# Redesigning a minibinder for a DUF4325 protein

The target is a DUF4325 domain-containing protein from Rhodobacterales.

Target sequence: MLTIDLSKLTRHKVTMLTGHPRGLEARTMYALDAIDGADETAVIVAPVELDTITPSFVQGFLAASLRHLGEENLRRKYDVSHLPSFLQEDFETGLQRLLLHLRAKNKVVH

Starting binder sequence: PNLARIFFIRYTDLLQDGEKDAAQAFARSFLQAHKDNDSLKKQILKQAEFIDDQFLIDLVNKLN

This is the structural model for those sequences.
């Protein structure tokens, strides 16, 4: 089990994680591609001052994991249950937006 | 906290959807409507610097 500590990204300088490019940068910083391919899970923890994770950040952070793992395995892989409930809701909102994008893309292909 | 959260959710959603002109128009309108809110402007500037958004940096500084 690995720990993804979001304070490494915010450096306690900001209270929000926002932007798709910052989500992509976070994937690289925490090596999420390697985690997705391994049998390990990751727990996500946040600094106390973090009050927002935008849908755009979540999409940059997890889109590739969703494509690789699918929804069920993604939810098992990344444990958000130790976050305050409002950040758990932020992750869920971003994930639901990703699932809508995936459904639209699949309809076009099929 | 609510205003900065509302702003960045919408602003970065528009940017991600490729609607740069709409994002910038929203940012101009939002910040003009809140031009006297110094705490909000500081929050937006700090976050804009963190994500390297030069458009927002310039916009907030113009309103100060």
């Amino acid at each position: 089990m690995l720990t993804i500590d979001l304070s490494k990204l915010t450096r306690h300088k900001v209270t929000m994680l926002t932007g798709h490019p910052r989500g992509l940068e976070a994937r690289t910083m925490y090596a999420l591609d390697a985690i997705d391919g391994a049998d390990e899970t990751a727990v996500i923890v946040a600094p106390v001052e973090l009050d927002t994770i935008t849908p755009s950040f979540v999409q940059g952070f997890l889109a590739a994991s969703l494509r690789h793992l699918g929804e069920e395995n993604l939810r098992r892989k990344y444990d958000v249950s130790h976050l305050p409930s409002f950040l758990q809701e932020d992750f869920e909102t971003g994930l639901q937006r990703l699932l809508l994008h995936l459904r639209a893309k699949n309809k076009v292909v099929h | 906290p609510n205003l900065a959260r509302i702003f960045f959710i919408r602003y970065t959603d528009l940017l991600q959807d490729g609607e740069k002109d709409a994002a910038q128009a929203f940012a101009r309108s939002f910040l003009q409507a809140h031009k006297d809110n110094d705490s909000l402007k500081k929050q937006i500037l700090k976050q804009a610097e963190f994500i390297d958004d030069q458009f927002l940096i310039d916009l907030v500084n113009k309103l100060n």

Every structure and outcome here comes from prediction rather than measurement.

1. Is the I51N variant predicted to bind better, worse or the same as the starting design? The binder's I51, in helix 3, rests against the target's T18 and R22, and its backbone hydrogen bonds to R22. The prediction is better, so this variant becomes the parent, the best design so far and the base for further changes. N51 trades those contacts for a hydrogen bond to T18, while the binder's T12 and Q47 lose contacts with that threonine. A polar partner seems to suit the T18 hydroxyl.

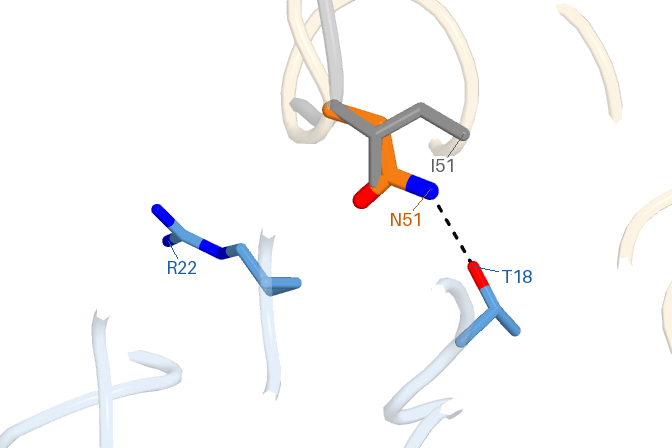
I51N beside the target's T18 and R22, with the old side chain in gray, the new one in orange and target residues in blue. The close-ups each come from a single predicted structure, whose polar contacts are dashed; a bond that most other predictions lack is treated as absent in the text.

2. In binder helix 1, F8 lies against the target's M16 and T18. Should we expect F8I to keep, gain or lose binding? It is predicted to lose a great deal, and the parent stays. I8 touches the same residues and helix 3 picks up contacts, but the binder's A4 comes away from M16. A branched isoleucine probably cannot cover this surface as a broad aromatic ring does.

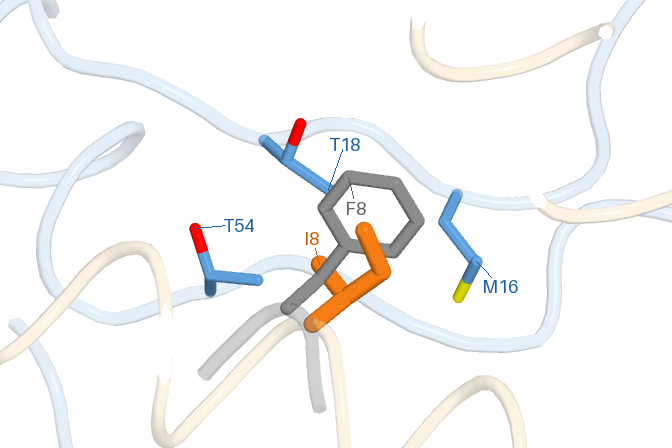
F8I with the target's M16, T18 and T54.

3. Is R5K+F8N a better predicted binder than the parent? In helix 1, R5 touches and hydrogen bonds to the target's T52 and forms a salt bridge with its D90, while F8 covers its M16 and T18. No, it is a far poorer one. K5 only leans on T52, and N8 still meets M16 and T18. Both the missing polar bonds and the missing ring could matter, and this variant cannot separate them.

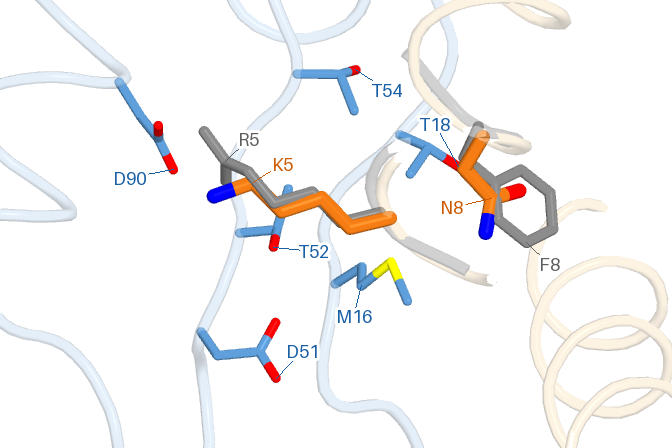
R5K+F8N among the target's M16, T18, D51, T52, T54 and D90.

4. What happens to predicted binding with R5K alone, replacing the arginine that links the target's T52 and D90? It falls. Lysine retains the D90 salt bridge and still touches T52, but no longer hydrogen bonds to it. Charge alone appears not to replace arginine's branched set of hydrogen bond donors. The drop is smaller than with R5K+F8N, suggesting that F8N adds its own cost.

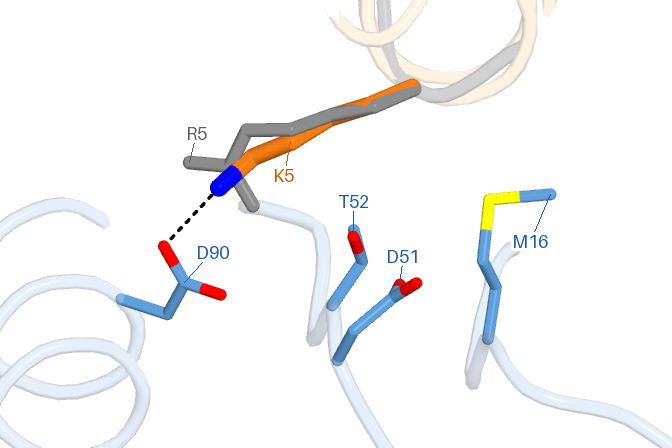
R5K near the target's M16, D51, T52 and D90.

5. The binder's A4, early in helix 1, sits against the target's M16. Does A4G come out better, worse or the same? About the same in the prediction, so the parent keeps alanine. Glycine hardly reaches M16, but the binder's Q43 now contacts it. Either the methyl group contributes little or Q43 makes up for it.

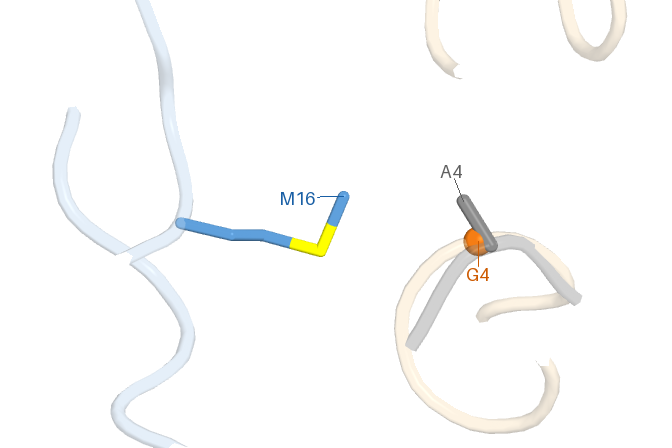
A4G next to the target's M16.

6. Is T12D expected to keep, gain or lose binding? In the parent, T12 of helix 1 touches the target's G19 and hydrogen bonds to its S56. A gain is predicted, and T12D joins I51N in the parent. D12 nestles against the target's T18, T54 and S56, hydrogen bonding to the G19 backbone, to T54 and, through its own backbone, to S56. The binder's Q16, Q43 and Q47 gain hydrogen bonds too. A carboxylate probably suits this cluster of hydroxyl and backbone donors.

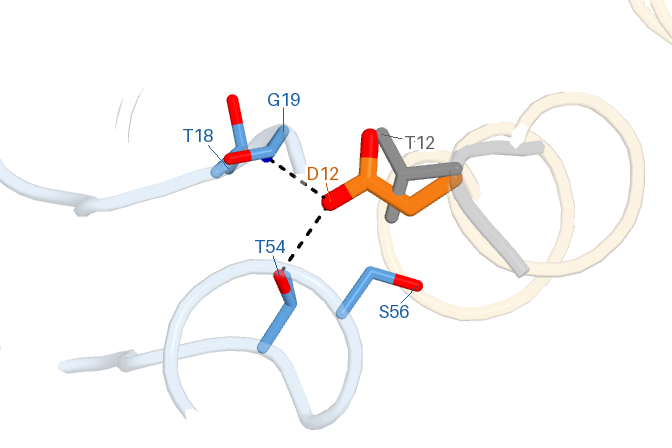
T12D among the target's T18, G19, T54 and S56.

7. Does D12E+Q47E make a better predicted binder? D12 holds the network just described, while Q47 in helix 3 lies along the target's V14, M16 and T18, hydrogen bonding to T18 and the M16 backbone. No, it makes a poorer one. E12 keeps most contacts but loses its backbone bond to the target's S56. E47 bonds to the target backbone at T15 and M16 but leaves T18. The extra length at 12, the new charge at 47, or both may be responsible.

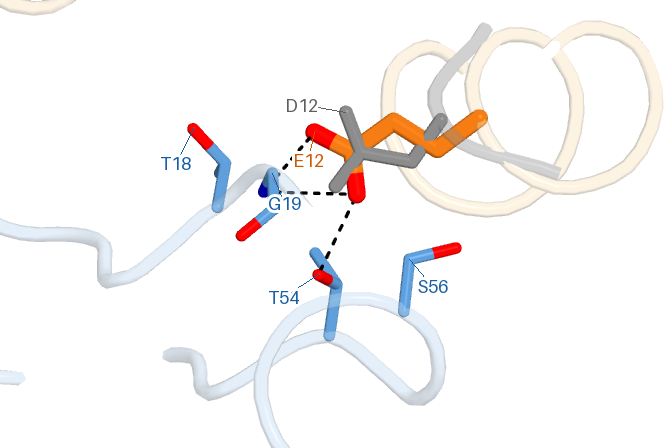
D12E with the target's T18, G19, T54 and S56.

8. The binder's R5 engages the target's T52 and D90, whereas K46 in helix 3 only grazes the target's K13 and V14. What does R5V+K46A do to predicted binding? It brings a large reduction. V5 touches the target's M16 and T52 without either of arginine's polar bonds, and A46 scarcely reaches V14. The hydrogen bond from binder N2 to target D51 also goes. Lost polar contacts are a plausible cause, though the pair alone does not reveal each change's share.

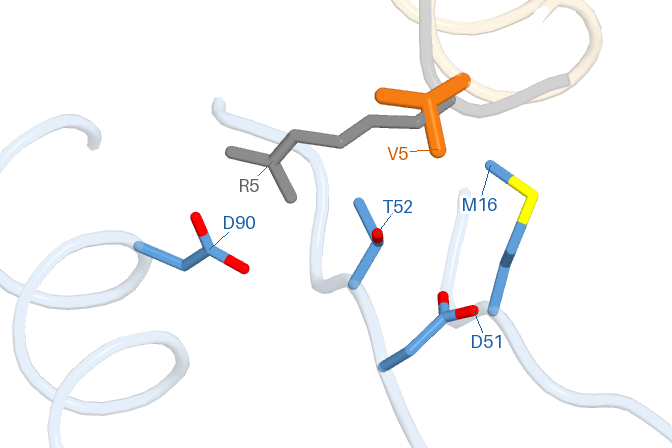
R5V, from R5V+K46A, near the target's M16, D51, T52 and D90.

9. Is A4L, which enlarges the alanine touching the target's M16, better, worse or the same as the parent? It is predicted to be worse. Leucine still meets M16, but the binder's N2 and Q43 lose their hydrogen bonds to the target's D51 and T15. Although leucine is chemically a natural partner for methionine, its bulk may nudge the neighbors out of position.

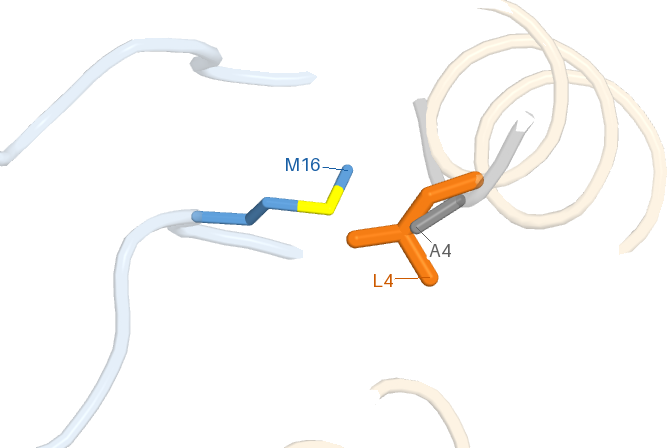
A4L beside the target's M16.

10. Would R5V by itself keep, gain or lose binding, in place of the arginine bonded to the target's T52 and D90? It is expected to lose binding. Valine rests on the target's M16 and T52, but its side chain cannot form the hydrogen bond or salt bridge, which may account for the drop. R5V+K46A fares worse still, so K46A seems to add a cost in that pairing which its sparse contacts do not explain.

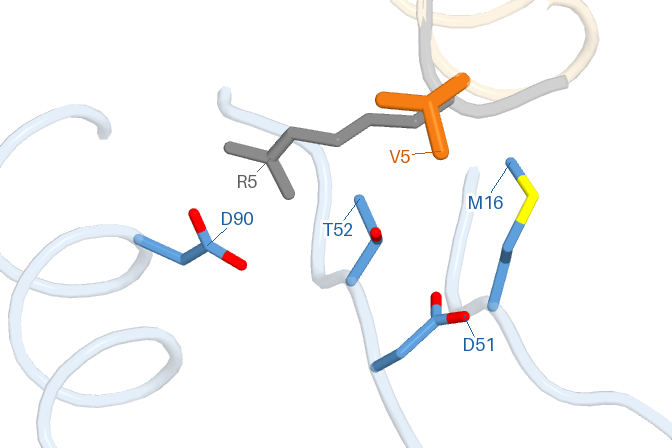
R5V with the target's M16, D51, T52 and D90.

11. D13, in binder helix 1, forms a salt bridge with the target's R97. Is the D13W version a better binder in the model? No, it is a poorer one. Tryptophan lies against the target's Q59 and R97, and the salt bridge is gone. One possible reason for the drop is that such a large ring fits awkwardly among these polar side chains.

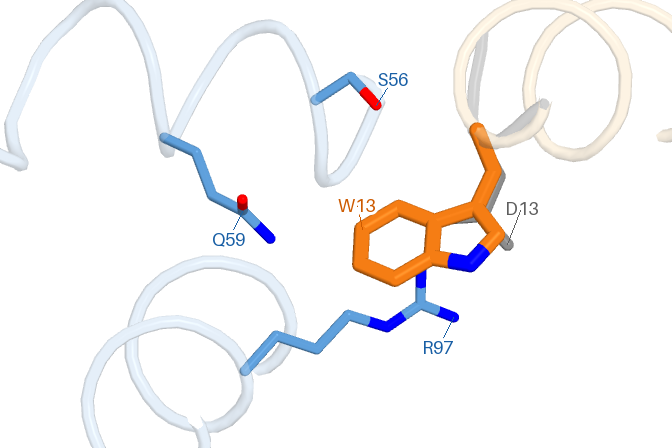
D13W near the target's S56, Q59 and R97.

12. What is the predicted effect of D13K, which reverses the charge paired with the target's R97? There is no meaningful shift, and the parent keeps D13. Lysine lies alongside R97 without a salt bridge, and the binder's D12 loses its backbone bond to the target's S56. The salt bridge therefore looks dispensable, which points to size or shape as tryptophan's problem.

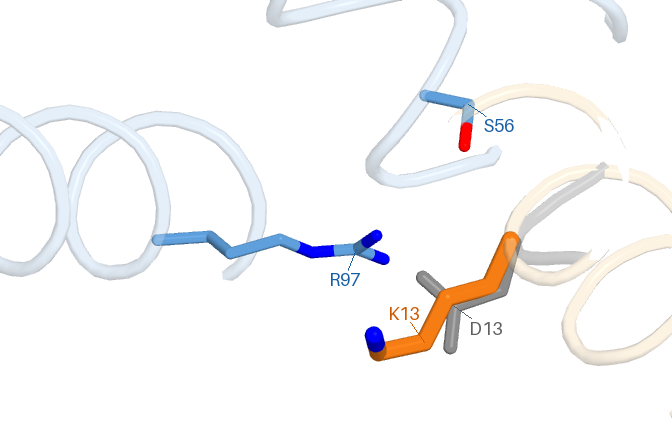
D13K beside the target's S56 and R97.

13. The binder's D12 bonds to the target's G19, T54 and S56, and Q47 spans the target's V14, M16 and T18. Is D12K+Q47N better, worse or the same? Far worse, by prediction. K12 merely touches T18 and G19, with none of aspartate's hydrogen bonds. The shorter N47 keeps its bonds to M16 and T18 but loses the close packing. Lysine is probably a poor match for a site rich in donors, though either change could contribute.

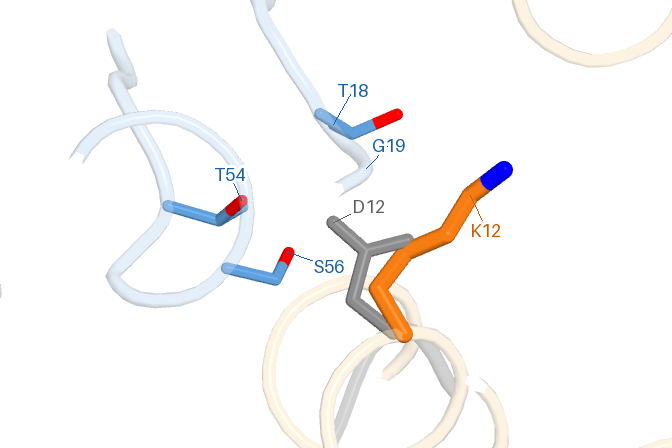
D12K among the target's T18, G19, T54 and S56.

14. Q24 sits in binder helix 2 and has no lasting contact with the target. Should Q24R keep, gain or lose binding? It is predicted to keep it, and the change is not carried forward. Arginine finds no regular partner either, which likely explains why the added charge matters so little.

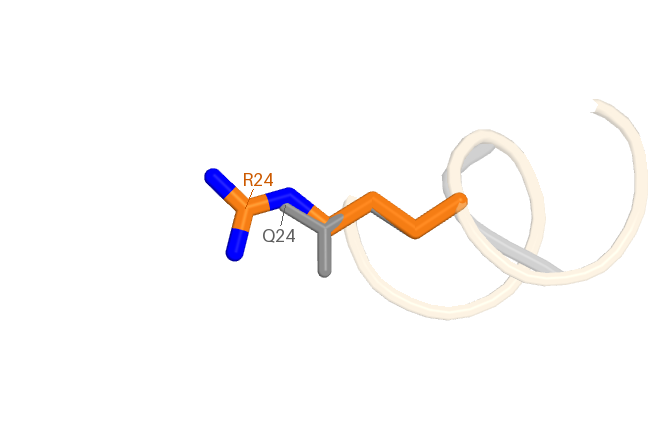
Q24R, with no target residue close enough to be drawn.

15. Is A4F, which puts an aromatic ring where alanine meets the target's M16, a better predicted binder than the parent? No, it is a much poorer one. F4 touches M16, and new hydrogen bonds appear elsewhere, but those to the target's D51 and T15 vanish, as they do with leucine. With glycine tolerated, leucine worse and phenylalanine far worse, position 4 seems short of room.

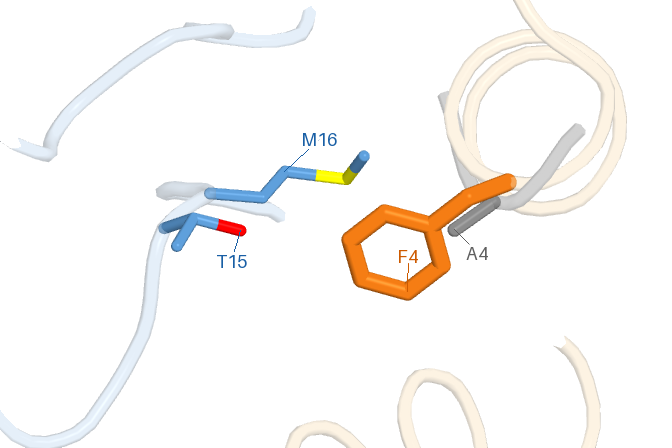
A4F next to the target's T15 and M16.

16. How does R5K+I9L affect predicted binding? R5 bonds to the target's T52 and D90, while I9, a turn along helix 1, rests on the target's T54 and P55. The result is a large reduction. K5 keeps only its packing against T52, L9 loses P55, and the binder's A4 leaves the target's M16. R5K alone costs less on an earlier parent, hinting that isoleucine's shape matters, although I9L is not tested separately.

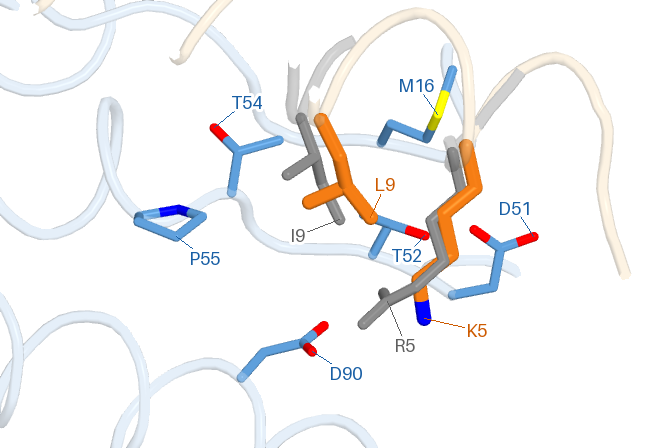
R5K+I9L among the target's M16, D51, T52, T54, P55 and D90.

17. Is A22E, at a helix 2 position with no consistent target contact, better, worse or the same? The prediction is about the same, so the parent stands. Glutamate also makes no lasting contact, and presumably lies too far from the interface to matter.

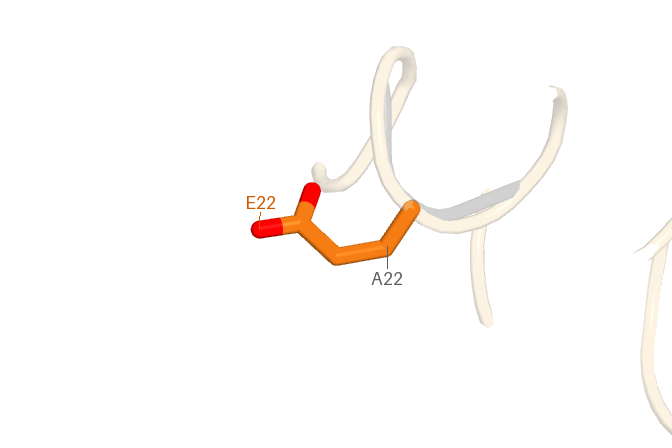
A22E, with no target residue near enough to show.

18. Do we expect R5A+F50Y to keep, gain or lose binding? R5 pairs with the target's T52 and D90, and F50 in helix 3 lies against the target's T10, V14 and R22. It is predicted to keep binding, and the parent is unchanged. A5 touches only T52. Y50 trades R22 for the target's L9 and hydrogen bonds to its backbone, while the binder's N51 gains a backbone bond to R22. Since other replacements of R5 hurt, tyrosine may be offsetting a loss, but neither change is tested alone.

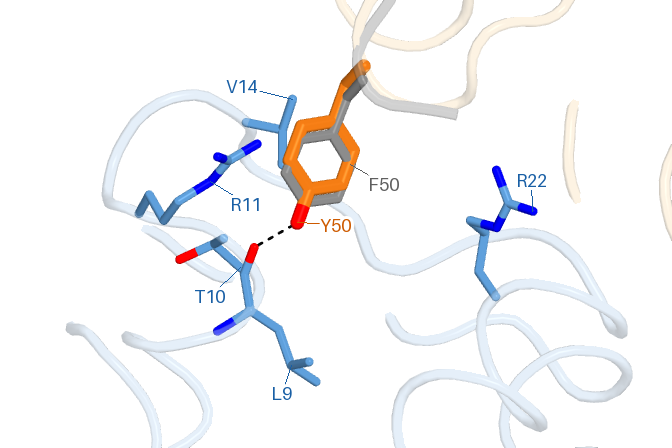
F50Y with the target's L9, T10, R11, V14 and R22.

19. Is Q16D+D38K a better predicted binder than the parent? Q16 in helix 1 touches the target's H20 and S56 and hydrogen bonds to S56 and Q59, while D38 in helix 3 has no stable target contact. Yes, it is better, and both changes are kept. D16 retains only the S56 hydrogen bond, and K38 finds no regular partner. The binder's F50 now reaches the target's L9, while D12 loses its packing against T54 and its backbone bond to S56. These contacts do not explain the gain, and neither change can take sole credit.

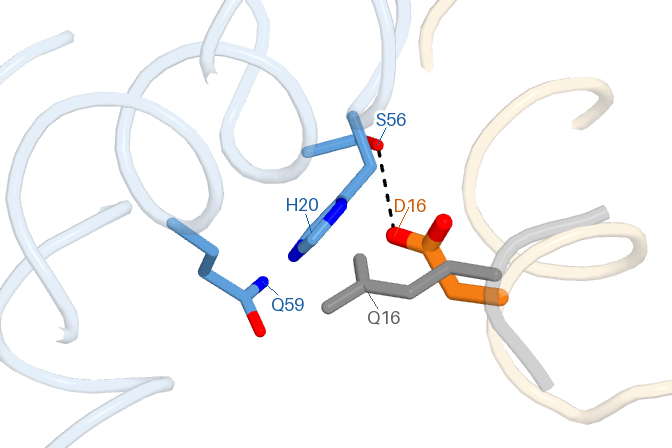
Q16D near the target's H20, S56 and Q59.

The best design overall is T12D+Q16D+D38K+I51N. It is predicted to bind far better than the start, and its interface is modelled with confidence.

Final binder sequence: PNLARIFFIRYDDLLDDGEKDAAQAFARSFLQAHKDNKSLKKQILKQAEFNDDQFLIDLVNKLN

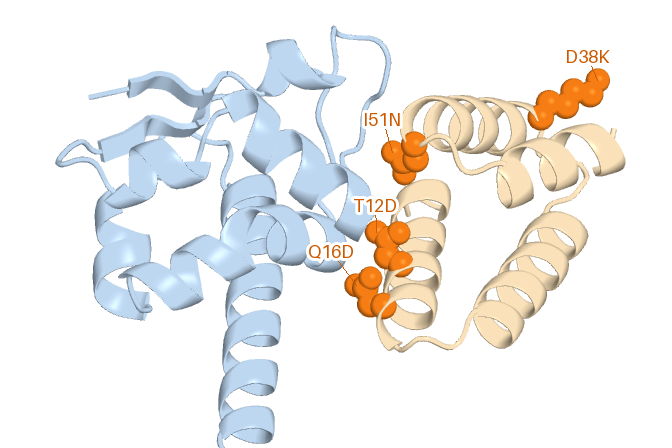
The whole final complex, with the target in pale blue, the binder in pale orange and the side chains that differ from the start as orange spheres.

So what does this target want from a binder? The predictions favor nonpolar cover for the target's M16, with hydrogen bond partners for the threonines, serine and backbone nearby. On binder helix 1, that means a small residue at 4, phenylalanine at 8 and aspartate at 12, facing the target's G19, T54 and S56. Arginine at 5 links the target's T52 and D90, and isoleucine at 9 probably suits its T54 and P55. Aspartate at 16 is favored together with lysine at 38.

On helix 3, the predictions favor asparagine at 51 against the target's T18. Glutamine at 47 and an aromatic ring at 50 complete the interface, though the evidence for both comes from paired changes. The tested changes at 22 and 24 make little difference, as does reversing the charge at 13. The predictions argue against bulk at 4, tryptophan at 13, giving up the ring at 8, lysine or valine at 5, and, less certainly, longer side chains at 12.